Recognition of Rpo6 by an antibody Fv

Target, DNA-directed RNA polymerase subunit Rpo6 from Thermoprotei: MAPIYKLRSKKLTRYEYARAVAARALQLALGAPPLIDIEELGLRDPVEIAREEVRRGVVPIIIRRRYASGEEELIPLSEAIIEQN

Starting Fv: VH: QVQLVQSGAEVKKPGSSVKVSCKASGGTFDFYTIGWVRQAPGQGLEWVGSVVLISGIANYARKFQGRVTITADKSSNIAYMELTSLRFEDTAVYYCARRDFFLDLSSNKIYSSGMPVWGQGTTVTVSS VL: QSALTQPPSASGSPGQSVTISCTGTYNDIGDYFGVSWYQQHAGKVPKLMIFEVSKRASGVPDRFSGSKSGNTASLTVSGLQAEDEADYYCSSTYQFFKKIVFGGGTKLTVL

The site combines a strand (Ile62 to Arg66), the nonpolar loop preceding it (Val58 to Ile61), a helix face bearing Ala20 and Ala23, and a loop bearing Pro33 and Leu35. The antibody's CDR-H3 pairs with the strand through backbone hydrogen bonds. Antibody residues are marked VH or VL and numbered sequentially along each chain; unmarked residues belong to Rpo6. All structures and binding effects here are inferred by computation, not observed.

1. VH Asp100Leu/Ser106Asn is predicted to bind more tightly than the start and becomes the running best. VH Leu100 lies against Ile62 as the aspartate did, plausibly sparing that nonpolar surface a charged neighbour. VH Asn106 only grazes Arg66. The pose also shifts, adding a hydrogen bond from VH Tyr111 to Arg64, so the cause is uncertain.

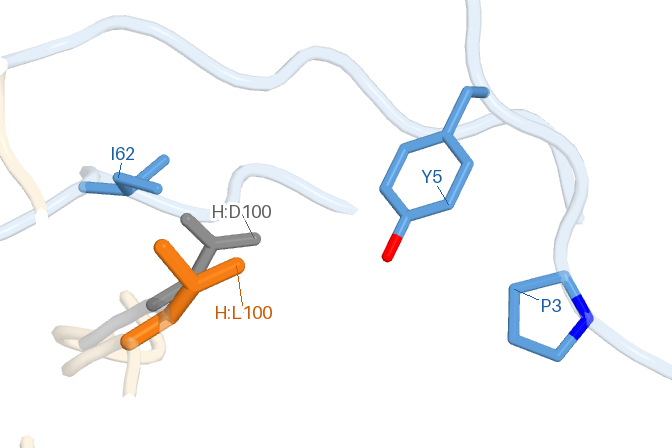
VH Asp100Leu, with the old side chain gray, the new one orange, and target Pro3, Tyr5 and Ile62 blue. Dashes in these pictures mark polar contacts in a single prediction; the text follows the consensus of the predictions, so the two can differ.

2. VH Phe31His/Leu53Pro/Ile57Val is expected to enhance affinity, and all three edits carry forward. VH His31 keeps the ring's contacts with Ile62 and Pro76, VH Val57 stays on Leu35, and VH position 53 has no lasting contact before or after. Apart from VH Ser55 newly meeting Leu35, the contacts explain little.

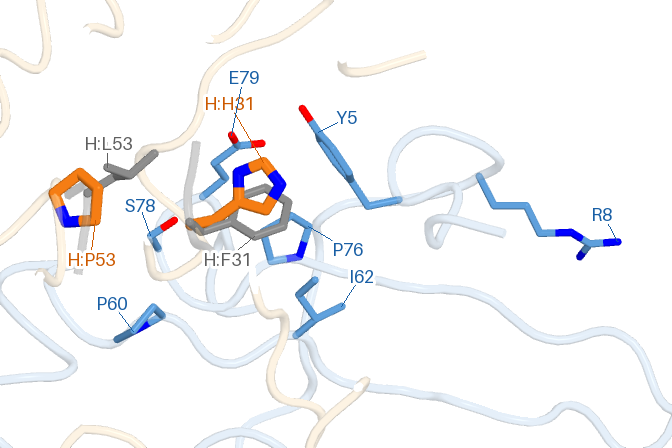
VH Phe31His/Leu53Pro, with target Pro60, Ile62, Pro76, Ser78 and Glu79.

3. With VH Ser55Ala/Leu100Ala, predicted binding is stronger, giving a new running best. VH Ala55 retains Leu35 and Val58, nonpolar partners that may prefer it to serine. VH Ala100 nearly loses Ile62, but VH Tyr32 now packs there. VH His31 gains a hydrogen bond to Ser78, and VH Asp104 a salt bridge to Arg64.

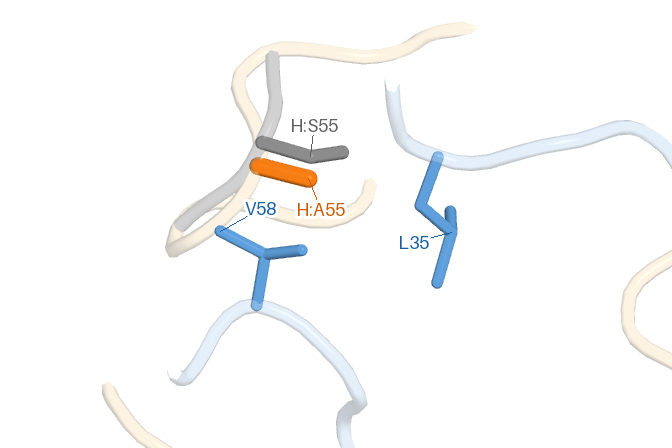
VH Ser55Ala, with target Leu35 and Val58.

4. VH Tyr32Asn/Phe101Gln with VL Tyr94Gly leaves predicted binding about the same and is not kept. VH Gln101 preserves the backbone bond to Ile62 and adds a hydrogen bond to Gln27. That may offset reduced packing on Ile62 at VH position 32 and the lost bond from VL Tyr94 to the Leu30 backbone.

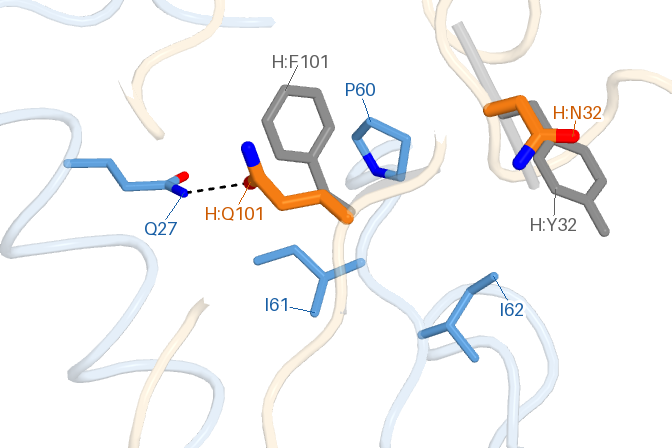
VH Tyr32Asn/Phe101Gln, with target Gln27, Pro60, Ile61 and Ile62.

5. The VH Tyr32Trp/Thr33Trp/Asn59Ile mutant is expected to be a weaker binder and is dropped. VH Trp33 rests on Pro60 as threonine did, and VH Ile59 settles against Pro33, but VH Trp32 only brushes Ile62. The bridge from VH Asp104 to Arg64 and two VL contacts disappear, suggesting that the added bulk disturbs the wider fit.

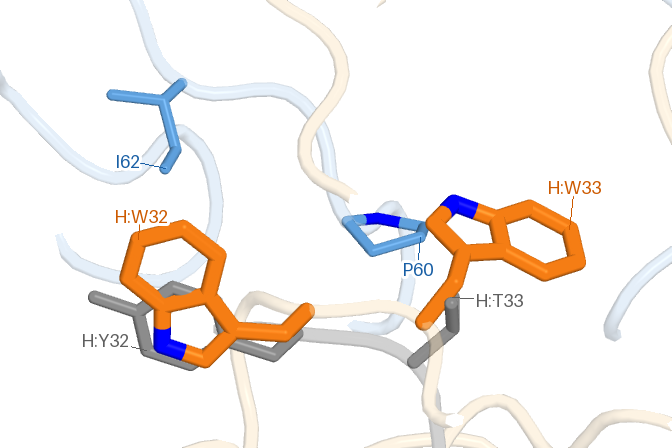
VH Tyr32Trp/Thr33Trp, with target Pro60 and Ile62.

6. VH Tyr111Gln with VL Phe97Met makes little difference to predicted affinity, so the running best stands. VH Gln111 turns a glancing contact with Arg64 into a hydrogen bond, while VL Met97 gives up the ring's packing on Arg24 and Pro60. Gain and loss may cancel.

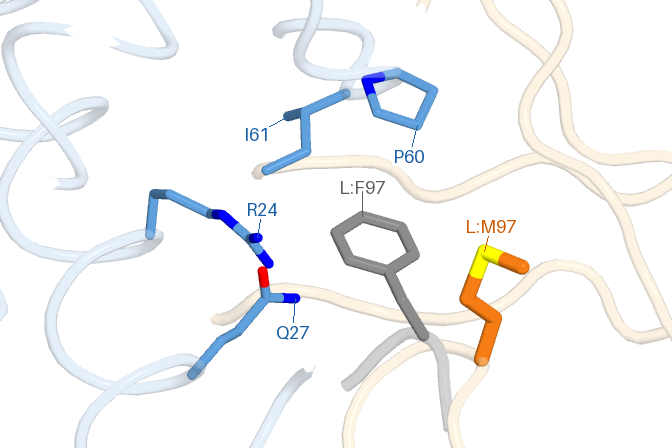
VL Phe97Met, with target Arg24, Gln27, Pro60 and Ile61.

7. VH Ile110Leu with VL Asp31Arg is predicted to stabilize the complex, and both edits are kept. VH Leu110 stays on Gln27 and trades Ala23 for Ile61, perhaps a better match for its branching. VL Arg31 just reaches Leu30, where the aspartate had no steady partner. Several contacts lapse, including the bridge from VH Asp104 to Arg64, leaving the gain only partly explained.

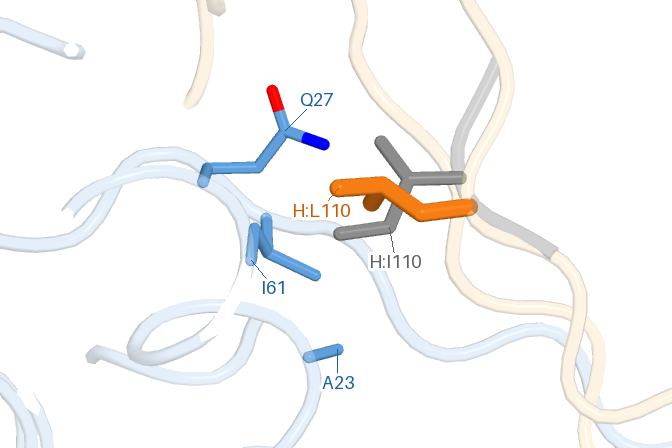
VH Ile110Leu, with target Ala23, Gln27 and Ile61.

8. VH Leu103Ser with VL Tyr32Leu is predicted to bind far more weakly and is discarded. VH Ser103 keeps the backbone bonds to Ile62 and Arg64 but loses the leucine's packing on Ala20, Ala23 and Ile63. Vacating this hydrophobic patch is probably costly, although the VL edit also removes a contact with Leu30.

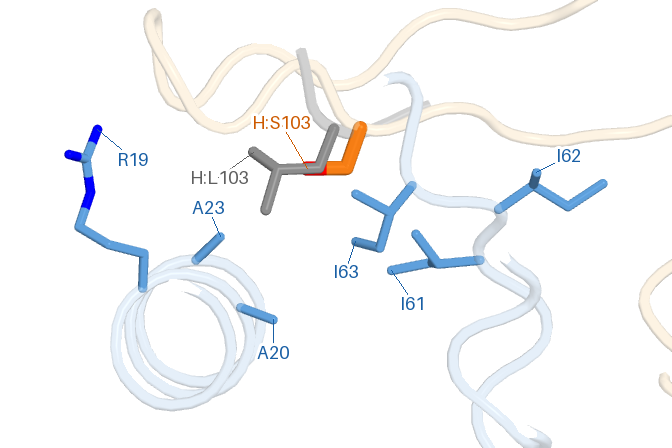
VH Leu103Ser, with target Ala20, Ala23, Ile62 and Ile63.

9. For VH His31Gln/Tyr111Phe, predicted binding is essentially unchanged, and neither edit is kept. VH Gln31 still covers Ile62 and Pro76 and bonds to Glu79, though no longer to Ser78. VH Phe111 replaces a hydrogen bond to Arg64 with packing, and VH Asp104 regains its bridge there. The lost bonds appear replaceable.

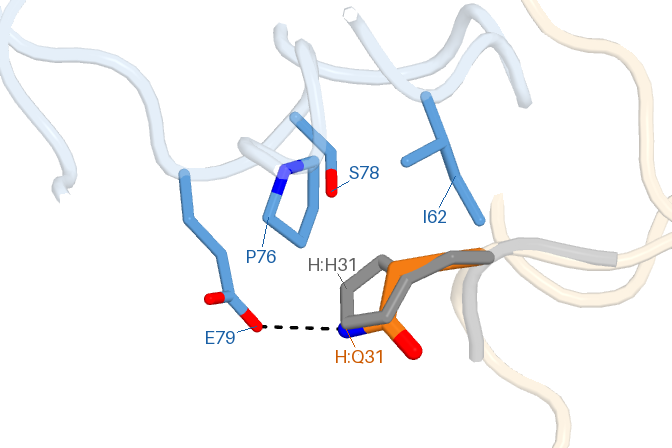
VH His31Gln, with target Ile62, Pro76, Ser78 and Glu79.

10. VH His31Val/Ile54Gln is expected to bind about as well as the running best, which stays. VH Val31 holds Ile62 and Pro76 without the histidine's hydrogen bonds. VH Gln54 keeps Val58, loses Val59 and bonds to Ser78, possibly compensating.

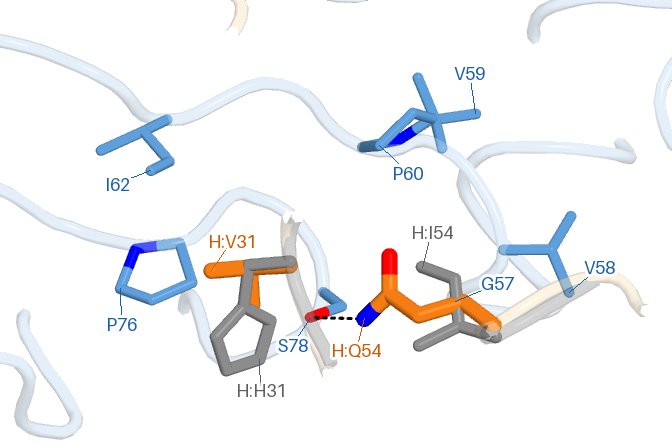
VH His31Val/Ile54Gln, with target Val58, Val59, Ile62, Pro76 and Ser78.

11. VH Tyr32Ile/Asp104Phe is predicted to destabilize the complex greatly and is rejected. VH Asp104, salt-bridged to Arg66 in the running best, becomes a ring that lies against Arg64 and Arg66 without balancing their charge. VH Ile32 loses Ile62. Since mutant 4 tolerates asparagine at VH position 32, the missing carboxylate is the likelier cause.

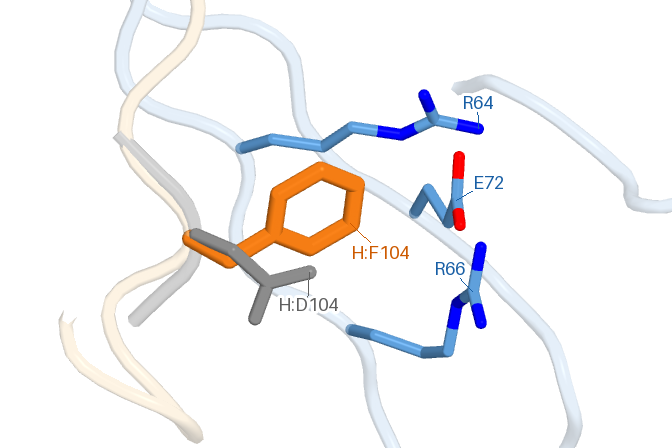
VH Asp104Phe, with target Arg64, Arg66 and Glu72.

12. VH His31Phe/Asn106Ser has no clear effect on predicted affinity and is not adopted. Both edits restore starting residues. VH Phe31 maintains the packing but cannot hydrogen-bond to Ser78 or Glu79, and VH Ser106 loses the bond to the Arg66 backbone. These bonds seem to add little, perhaps because water competes for them.

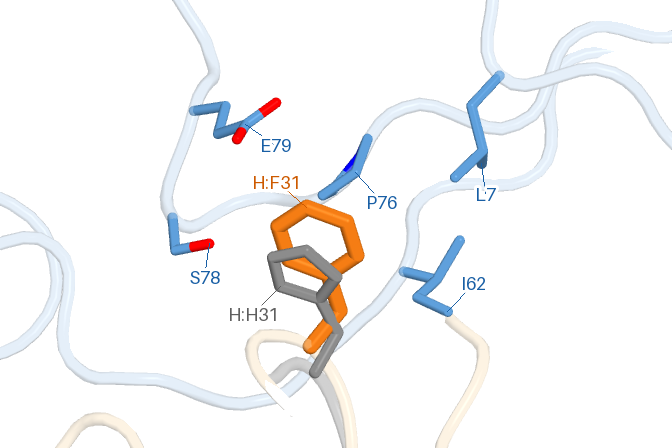
VH His31Phe, with target Leu7, Ile62, Pro76, Ser78 and Glu79.

13. VH Leu103Asp/Leu105Tyr is expected to reduce affinity sharply and is set aside. In the running best, VH Leu103 covers Ala20, Ala23 and Ile63, while VH Leu105 meets Glu16, Ile63 and Arg65. The mutant cannot be placed reliably on Rpo6, so its contacts are unknown. Burying a charge is a plausible penalty, and the larger tyrosine may add to it.

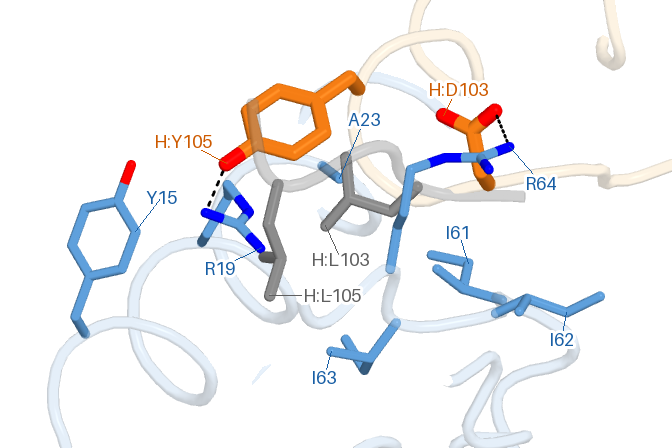
VH Leu103Asp/Leu105Tyr, with target Arg19, Ala23, Ile63 and Arg64.

14. With VH Ala100Leu/Asp104Gln and VL Phe96Asn, predicted binding is weaker, and the running best remains. VH Gln104 forfeits the Arg66 salt bridge, and VL Asn96 meets Ala32 instead of the nonpolar Pro60 and Ile61. VH Leu100 gains packing on Ile62 as VH Tyr32 loses it. Any of the three edits could contribute.

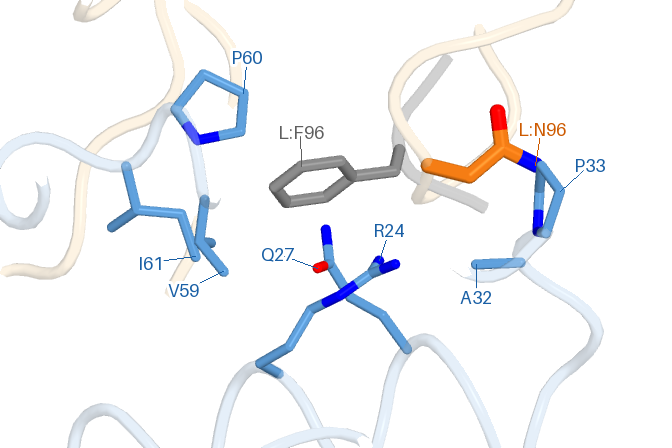
VL Phe96Asn, with target Gln27, Ala32, Pro60 and Ile61.

15. VH His31Phe/Val57Ala/Asn106Ser is predicted to bind much like the running best and is not retained. The hydrogen bonds lost in mutant 12 are lost again, while VH Ala57 still reaches Leu35. Comparing the two mutants suggests that a methyl group suffices there.

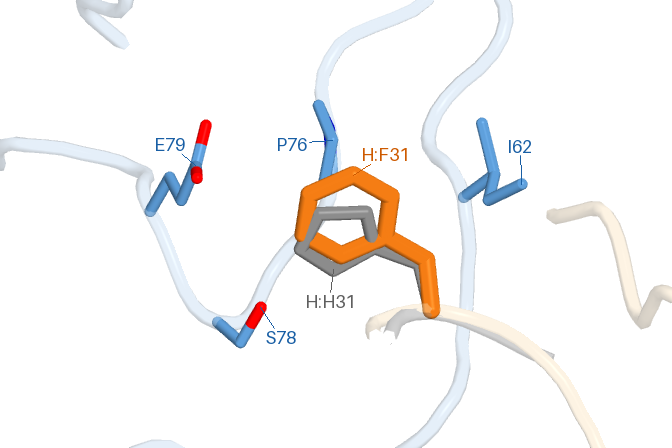
VH His31Phe, with target Ile62, Pro76, Ser78 and Glu79.

The overall best is mutant 7, expected to be a far stronger binder than the start. It carries VH Phe31His/Leu53Pro/Ser55Ala/Ile57Val/Asp100Ala/Ser106Asn/Ile110Leu and VL Asp31Arg.

Final Fv: VH: QVQLVQSGAEVKKPGSSVKVSCKASGGTFDHYTIGWVRQAPGQGLEWVGSVVPIAGVANYARKFQGRVTITADKSSNIAYMELTSLRFEDTAVYYCARRAFFLDLNSNKLYSSGMPVWGQGTTVTVSS VL: QSALTQPPSASGSPGQSVTISCTGTYNDIGRYFGVSWYQQHAGKVPKLMIFEVSKRASGVPDRFSGSKSGNTASLTVSGLQAEDEADYYCSSTYQFFKKIVFGGGTKLTVL

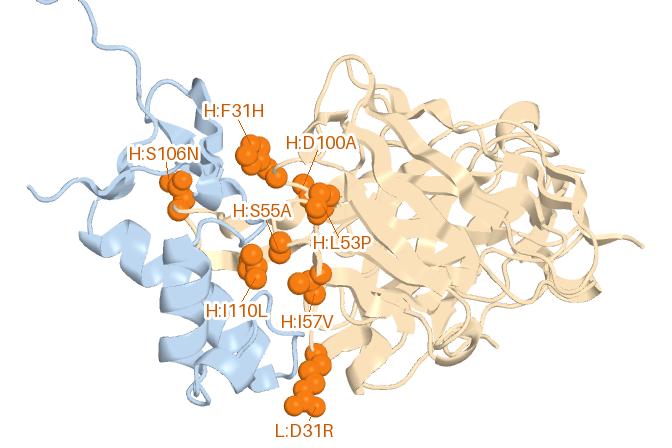
The final complex, with Rpo6 pale blue, the Fv pale orange, and side chains that differ from the start as orange spheres.

The predictions favor a CDR-H3 that pairs its backbone with Ile62 and Arg64 and adds well-matched side chains. These are leucines at VH 103 and 105 around Ile63, another at VH 110 against Ile61, and an aspartate at VH 104 facing Arg66. Around this core, they favor small nonpolar residues at VH 55 and 57 on Leu35, an uncharged residue at VH 100, and phenylalanine at VL 96 over Pro60 and Ile61. VH 31 accepts varied side chains that keep contact with Ile62 and Pro76, and several peripheral hydrogen bonds appear dispensable.

They disfavor a polar or charged residue at VH 103, loss of the negative charge at VH 104, and paired tryptophans at VH 32 and 33. Because every mutant combines edits, each of these preferences remains an inference.